# Variants of a nanobody against a RelE/ParE family toxin

Our target is a RelE/ParE family toxin from a type II toxin-antitoxin system, with this sequence: MDKTYNLDILPPAQAELEEIARVHMALSGVQSARRITDKIYDAMEQLMCFPLSGPPIRDDLLSAAGYRYILASKYLIIYRLLGDTIVIYHIAHGATDYPKLLKTSFFE

Our binder is a nanobody, which starts out as: EVQLVESGGGLVQPGGSLRLSCAASGFLGVFLNIGWFRQAPGQEREFVALINWRRGTTDYEDSAKGRFTISRDNAKNTVYLQMNSLKPEDTGVYFCAATRSTGRSRSSYSYWGQGTQVTVSS

Predicted structure:
Amino acid sequence: MDKTYNLDILPPAQAELEEIARVHMALSGVQSARRITDKIYDAMEQLMCFPLSGPPIRDDLLSAAGYRYILASKYLIIYRLLGDTIVIYHIAHGATDYPKLLKTSFFE
Amino acid sequence: EVQLVESGGGLVQPGGSLRLSCAASGFLGVFLNIGWFRQAPGQEREFVALINWRRGTTDYEDSAKGRFTISRDNAKNTVYLQMNSLKPEDTGVYFCAATRSTGRSRSSYSYWGQGTQVTVSS
């Protein structure tokens, strides 16, 4: 069972990861930025082996659409499994209204 | 913002060796993989090798296996490509690139260096 899924971090989540790293670096230095990005990547890499390990989002519409989450430190990693790919939609602080973020952050 | 600068290219005879370096300015911890691509004249950029920045695991295109080794030095913020047993078909501009996705595809990579020329000829 050599099962690894693909990982695709979408542009909003990429920007959020960069901001998290920047804030940690500014407040606590490069080791803090490395530690938090390591935790976030550890969580996302766990999904590449266990894609359904995150619970469904607590929102009826988003859950029905397949959105799930996992935690890394105080950050929520919001994702879906689409085919053989883990698609990361957001990496947001746990107090963020992520159902609203998902429903309003579409772009065309 | 991350910037990538390649060095170490040059002219070498078939069977020779070169070591390419990709020096990064900026924090690489936001990326999943760092990779090398090459572009022969009139061709598209083609995948050569990648390394997972955190874990050090590697992947290679078929013709590079056994001849090329990708490695990294986290303290120096640098990725290397050791190229041995070089052949004329290895000639091209070699680019370092960074991605947050698992693909080998050029389209998965969002940050690119300017490239370094490798020429293999007798």

Every structure here is modelled, and every effect on binding is a computer's prediction rather than a measurement. Residues are numbered sequentially along each chain, not by an antibody scheme.

Let's look at the site. One part is helical: the target offers nonpolar Leu17, Ala21, Met25 and Ala33, the ring of Tyr41, and the acidic Glu18, Asp38, Asp42 and Glu45. The other part is a strand running from Asp8's neighbour Ile9 back to Asn6. Of the nanobody's binding loops, CDR1 lies against the helices, CDR2 faces the acids around Tyr41, and CDR3 reaches from Gln14 and Glu18 to the strand. Each trial mutates the best design so far, which we call the parent sequence, and is judged against it.

Trial 1. We begin in CDR1 with Leu32Val. The leucine rests against the target's Tyr41 and hydrogen-bonds to it through its backbone. The mutation is predicted to boost binding, and it enters the parent sequence. Valine still touches Tyr41, and the binder's framework Val2 now meets the target's Glu18. Yet the backbone bond disappears in this model, as do polar links to the target's Leu7, Asp8 and Asp42, so the contacts don't readily explain the gain.

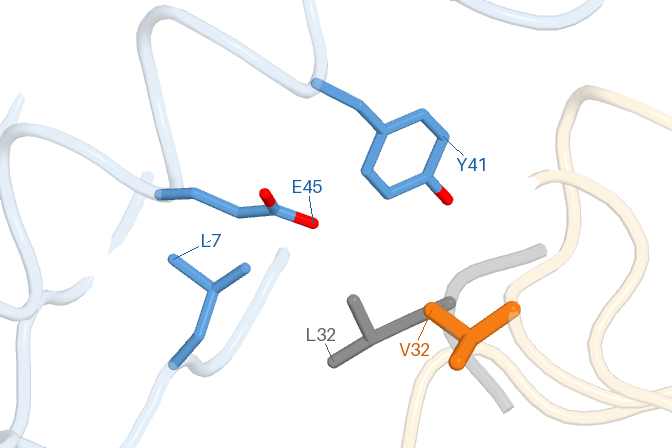
Leu32Val beside the target's Leu7, Tyr41 and Glu45, with the old side chain in gray, the new one in orange and target residues in blue. Only one of the repeated predictions is pictured each time, with dashes for its possible hydrogen bonds; the text counts only contacts that most of the models share.

Trial 2. Next is Val30Leu, also in CDR1. The binder's valine sits against the target's Leu17 and Glu18, with its backbone hydrogen-bonded to Tyr41. The predicted effect is strongly negative. The nanobody can no longer be placed reliably, so we have no new contacts to read. Perhaps the longer leucine fits poorly in a space suited to a compact side chain.

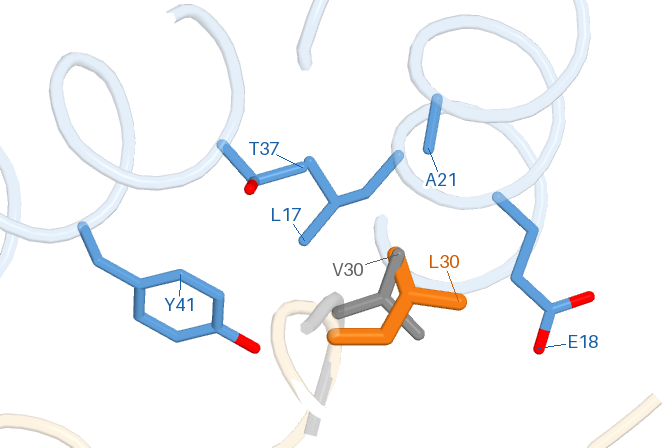
Val30Leu among the target's Leu17, Glu18, Ala21, Thr37 and Tyr41.

Trial 3. Phe27Lys changes a CDR1 ring that lies across the target's Ala21, Met25, Val30, Ala33, Arg34 and Thr37. This is expected to reduce affinity sharply, and no trustworthy arrangement of the complex emerges. A likely reason is that this largely nonpolar patch needs a broad hydrophobic cover, whereas lysine brings a charge that is costly to take out of water.

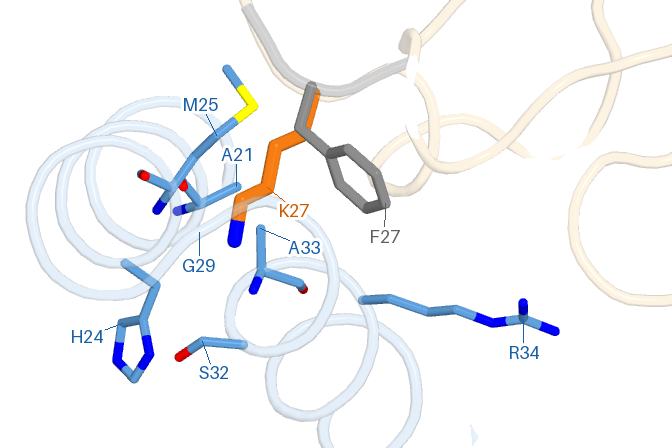
Phe27Lys laid onto the earlier design's pose, near the target's Ala21, Met25, Ala33 and Arg34.

Trial 4. Now consider Phe31Ile, at a CDR1 position that only grazes the target's Tyr41. The mutation is predicted to diminish binding. Isoleucine finds no lasting contact, and the nanobody shifts: its Thr102 gains a hydrogen bond to the backbone of the target's Leu7, while its Val2 leaves Glu18. The phenylalanine may matter more for supporting its own loop than for touching the toxin.

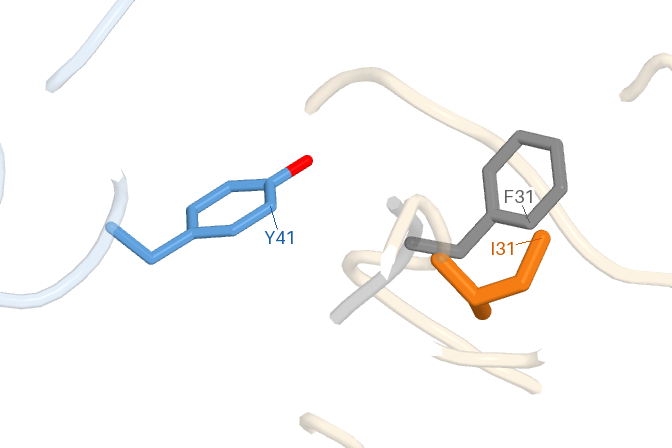
Phe31Ile next to the target's Tyr41.

Trial 5. Here Phe27Arg and Phe31Tyr come together. The first phenylalanine covers the patch around the target's Met25, and the second brushes Tyr41. The pair is expected to reduce affinity greatly, and it leaves the binder's placement uncertain. We can't divide the blame, although the lysine result suggests that a charge at position 27 could be enough. Both phenylalanines stay.

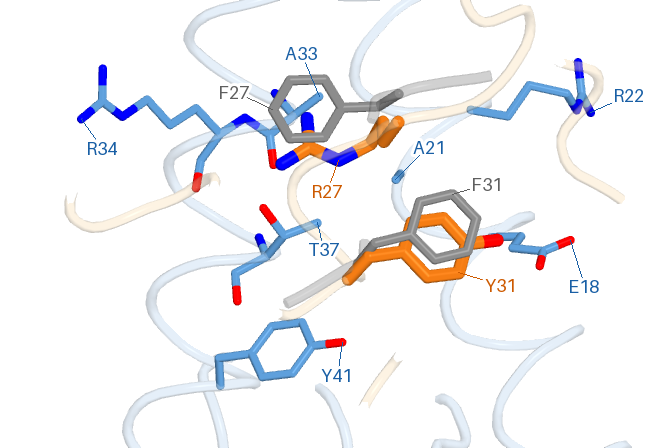
Phe27Arg and Phe31Tyr laid onto the earlier design's pose, with the target's Ala21, Ala33, Arg34, Thr37 and Tyr41.

Trial 6. We move to CDR3 for Arg100Tyr. The arginine lies against the target's Ile9 and Gln14, hydrogen-bonds to Gln14 and forms a salt bridge with Glu18. The predicted effect is strongly positive, and we carry the mutation forward. Tyrosine contacts all of those residues, hydrogen-bonds to Glu18, and pairs its backbone with that of Ile9. Further along, the binder's Ser101 settles against Asp8, and its Thr102 bonds to Asn6 and the backbone of Leu7. The ring plausibly fills this spot better than a flexible arginine, helping the loop line up with the target's strand.

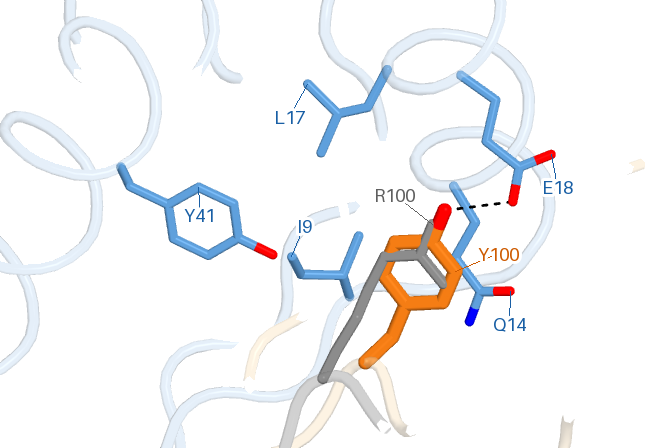
Arg100Tyr among the target's Ile9, Gln14, Leu17, Glu18 and Tyr41.

Trial 7. Val30Arg replaces the binder's valine that nestles against the target's Leu17 and Glu18. It is predicted to diminish binding. Arginine keeps the backbone bond to Tyr41 and adds a salt bridge with Glu18, but it gives up Leu17. Taken with the leucine result, this suggests that a compact nonpolar fit is worth more here than an added charge pair.

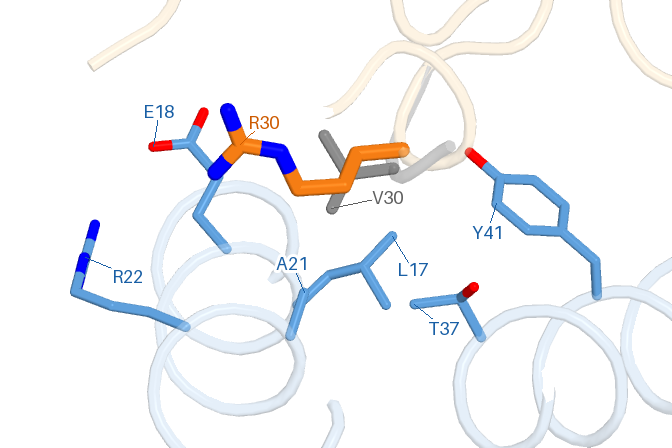
Val30Arg with the target's Leu17, Glu18, Ala21, Arg22 and Tyr41.

Trial 8. With Phe31Leu we return to the ring that skims the target's Tyr41. The predicted effect is large and negative. Leucine skims Tyr41 too, and the only contact lost is between the binder's Ser101 and the target's Asp8. That hardly accounts for such a drop. Since isoleucine also falls short, we may suspect a structural role for the ring.

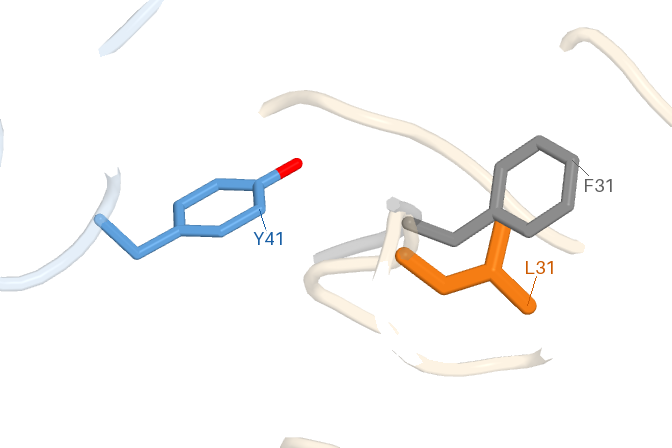
Phe31Leu alongside the target's Tyr41.

Trial 9. Gly29Ile adds a side chain in CDR1, where glycine makes only glancing contact with the target's Thr37 and Tyr41. This is expected to reduce affinity substantially. Isoleucine reaches the target's Arg34, but the binder's Phe27 loses both Arg34 and Thr37. Its Tyr100 also loses the backbone bond to Ile9, though its Arg55 gains a salt bridge with Asp42. The added bulk seems to push Phe27 off part of its patch.

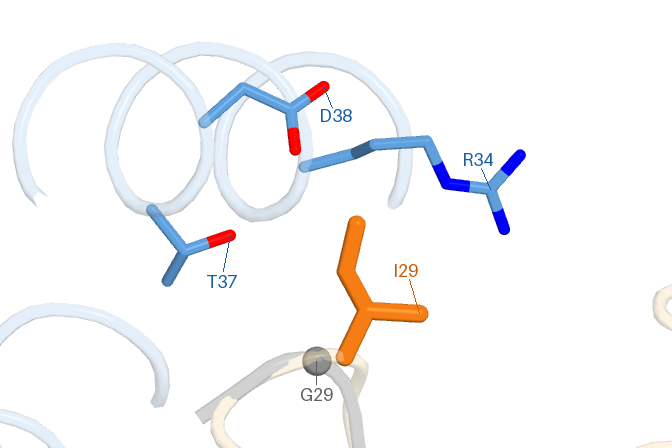
Gly29Ile near the target's Arg34, Thr37 and Asp38.

Trial 10. Tyr111Phe removes a hydroxyl from a CDR3 residue at the fringe of the target's Gln14 and Glu18. Predicted binding is essentially unchanged, so the parent sequence keeps tyrosine. Phenylalanine makes the same faint contacts, which suggests that the hydroxyl contributes little in this design.

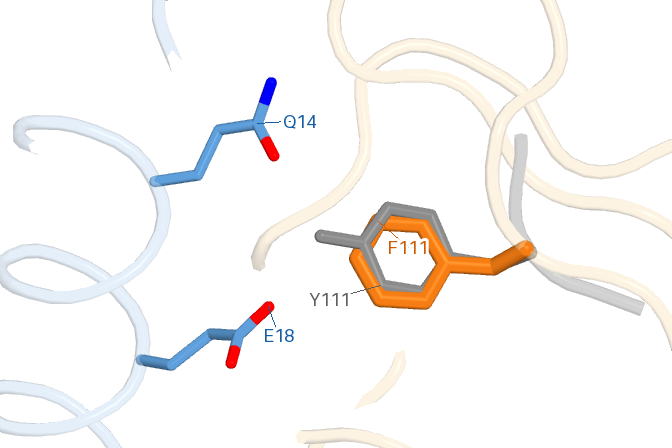
Tyr111Phe beside the target's Gln14 and Glu18.

Trial 11. Tyr100Leu changes the ring that lies on the target's Ile9, Gln14 and Glu18. It is predicted to diminish binding severely. Leucine retains only Gln14, and the hydrogen bonds to Ile9 and Glu18 go. The binder also loses contacts from Val30 to Leu17, Ser101 to Asp8 and Thr102 to Asn6, while its Arg55 picks up Asp42. Hydrophobicity alone apparently can't replace tyrosine's flat shape and polar tip.

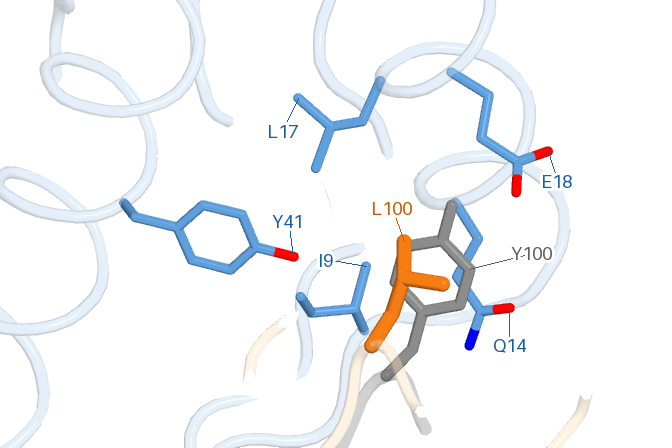
Tyr100Leu among the target's Ile9, Gln14, Leu17, Glu18 and Tyr41.

Trial 12. Gly103Arg puts a long side chain at a CDR3 position with no stable contact to the target. The mutation is expected to enhance affinity, and it joins the parent sequence. Arginine lies along the target's Asn6, forms salt bridges with Asp8 and Asp84, and hydrogen-bonds to Thr85. The binder's Ser101 trades its packing against Asp8 for a hydrogen bond, and its Thr102 reaches Met48. The gain probably comes from extending the interface onto surface that glycine cannot reach.

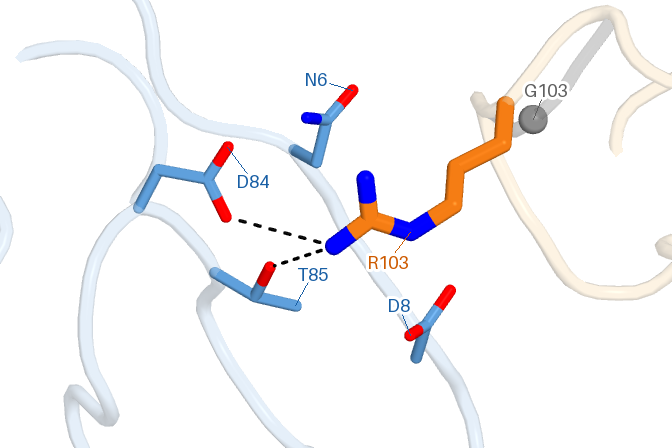
Gly103Arg with the target's Asn6, Asp8, Asp84 and Thr85.

Trial 13. In CDR2 we have Arg54Ile. This arginine leans on the target's Asp38 and Tyr41 and pairs its charge with Asp38, Asp42 and Glu45. The predicted effect is about neutral, and the mutation isn't kept. Isoleucine preserves the packing without the salt bridges. The binder's Arg55 comes against Glu45, while its Val2 loses Glu18 and its Tyr111 loses a bond to Gln14. Those salt bridges seem to bring little net benefit, perhaps because water competes for the same charges.

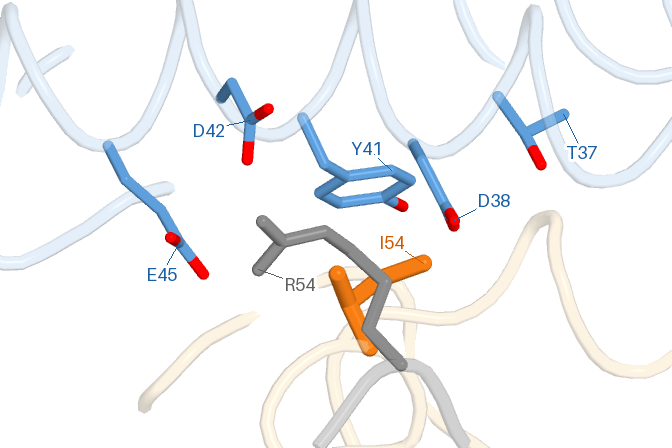
Arg54Ile facing the target's Asp38, Tyr41, Asp42 and Glu45.

Trial 14. Arg103His alters the residue that spans the target's Asn6, Asp8, Asp84 and Thr85. Affinity is expected to stay much the same, and arginine remains. Histidine holds on to Asn6 and the hydrogen bond to Thr85, but makes no salt bridge. So the advantage over glycine may owe more to those shared contacts than to charge.

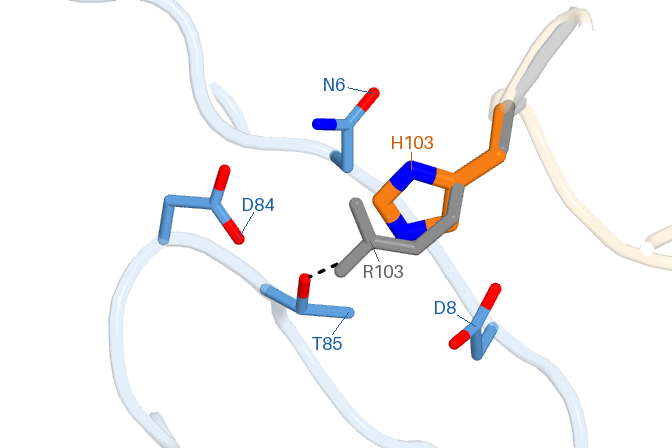
Arg103His with the target's Asn6, Asp8, Asp84 and Thr85.

Trial 15. Arg54Asn shortens the side chain that meets the target's Tyr41 and its acidic neighbours. Predicted binding hardly moves, and the parent sequence stands. Asparagine hydrogen-bonds to Asp38 and still touches Tyr41, while the binder's Arg55 again meets Glu45. As with isoleucine, the position appears to manage well without a charge.

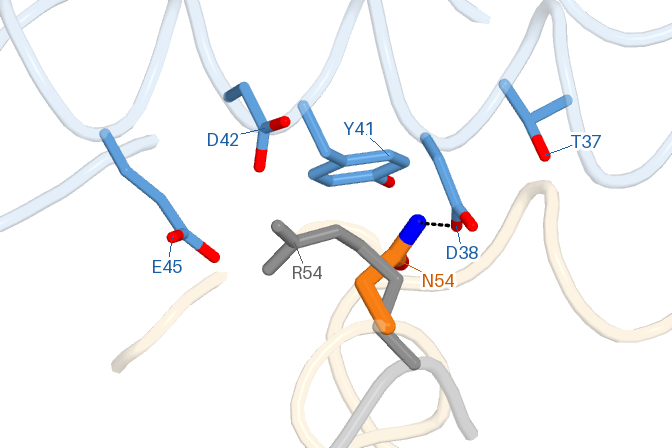
Arg54Asn facing the target's Asp38, Tyr41, Asp42 and Glu45.

Trial 16. Now take Tyr100His with Arg103Lys. The tyrosine engages the target's Ile9, Gln14 and Glu18, and the arginine engages Asn6, Asp8, Asp84 and Thr85. Together the mutations are predicted to diminish binding. Histidine touches Ile9 and Gln14 but lacks tyrosine's hydrogen bonds, and lysine keeps only Asn6. Among other shifts, the binder's Ser101 moves its bond from Asp8 to the backbone of Leu7. Both mutated positions lose polar contacts, so either could be responsible.

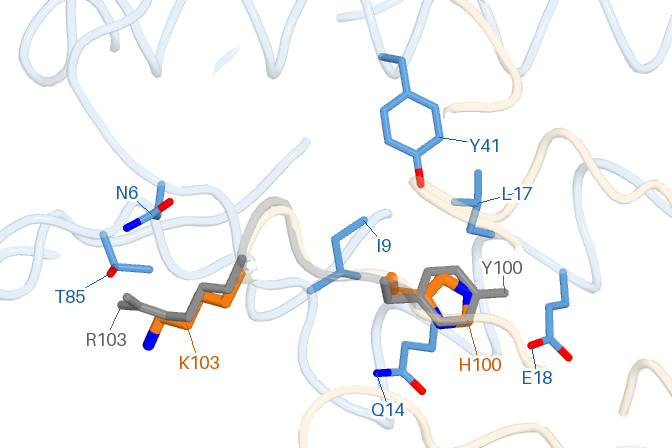
Tyr100His and Arg103Lys with the target's Asn6, Ile9, Gln14, Glu18 and Thr85.

Trial 17. Gly29Val revisits the glycine that lies just within reach of the target's Thr37 and Tyr41. The predicted effect is negative. Valine touches Thr37, but the binder's Phe27 lets go of Arg34 and Thr37, and its Val2 leaves Glu18. Isoleucine costs Phe27 the same contacts, which supports the idea that a branched side chain here crowds the interface.

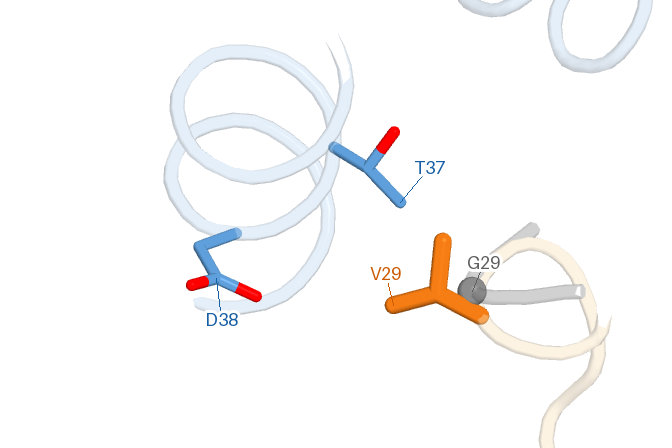
Gly29Val near the target's Thr37 and Asp38.

Trial 18. Ser101Val replaces a CDR3 serine that hydrogen-bonds to the target's Asp8. It is expected to reduce affinity. Valine finds no steady partner. The binder also loses the Tyr100 backbone bond to Ile9, the Thr102 bond to Asn6 and the packing of Arg54 against Asp38, though its Tyr111 gains a bond to Glu18. A nonpolar group facing an aspartate probably loosens the loop's hold on the strand.

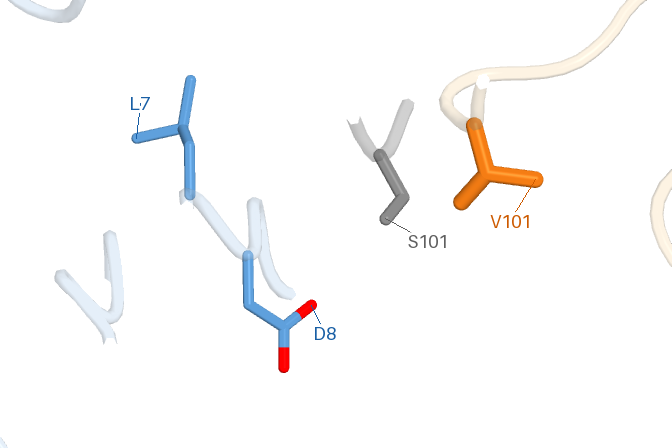
Ser101Val beside the target's Leu7 and Asp8.

Trial 19. Arg54Lys comes with Ser101Arg. The arginine sits among the target's Asp38, Tyr41, Asp42 and Glu45, and the serine bonds to Asp8. The pair is predicted to boost binding, and both are kept. Lys54 preserves the packing and the salt bridges to Asp42 and Glu45, drops the one to Asp38, and adds a backbone hydrogen bond to the target's Arg34. Arg101 lies against Asp8 and takes over that salt bridge from the binder's Arg103. The charges may be better distributed this way, but neither mutation is tested alone, so the credit belongs to the pair.

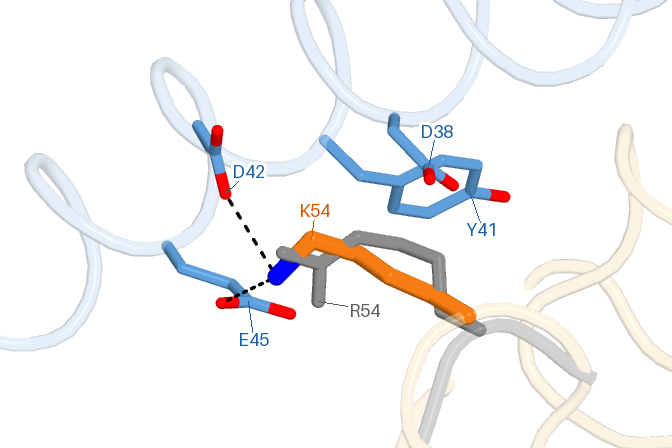
Arg54Lys facing the target's Asp38, Tyr41, Asp42 and Glu45.

That last variant is the best of the series. It carries Leu32Val, Arg54Lys, Arg100Tyr, Ser101Arg and Gly103Arg, its interface is modelled with confidence, and its predicted binding is far better than that of the starting design.

Here is its sequence: EVQLVESGGGLVQPGGSLRLSCAASGFLGVFVNIGWFRQAPGQEREFVALINWKRGTTDYEDSAKGRFTISRDNAKNTVYLQMNSLKPEDTGVYFCAATYRTRRSRSSYSYWGQGTQVTVSS

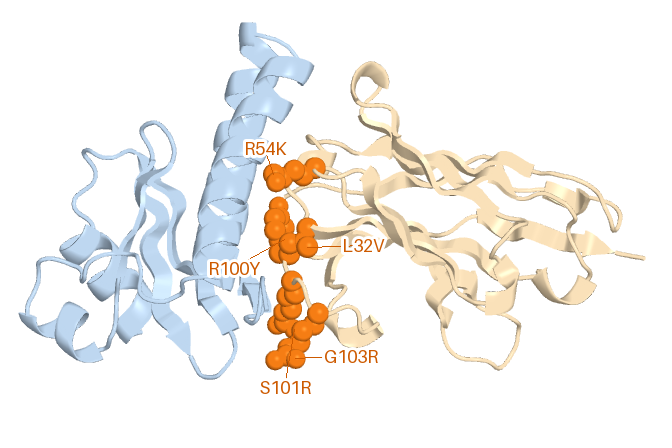
The whole final complex, with the target in pale blue, the binder in pale orange and the side chains that differ from the start as orange spheres.

So what does this target want from a binder? On the helices, the predictions favor a close nonpolar fit from CDR1: Phe27 over the patch around the target's Ala21 and Met25, a compact Val30 against Leu17, and valine rather than leucine at position 32 against Tyr41. They also favor keeping the binder's Gly29 and Phe31, although neither makes much contact itself.

Along the strand, they favor a CDR3 whose backbone pairs with the target's Ile9 and Leu7, through Tyr100 and Thr102. Tyrosine at position 100 gives the largest predicted gain, offering both a flat ring and a hydrogen bond to Glu18. Position 101 does best with a polar or positive partner for the target's Asp8, and position 103 with a side chain that reaches Asn6 and its surroundings, as arginine and histidine both do. In CDR2, position 54 is tolerant, and every residue tried there keeps contact with the target's Tyr41.

The predictions argue against a positive charge at binder position 27, branched bulk at 29, longer side chains at 30, aliphatic substitutes for the rings at 31 and 100, and valine at 101. Throughout, they tend to favor a close fit and backbone pairing with the strand over simply adding salt bridges.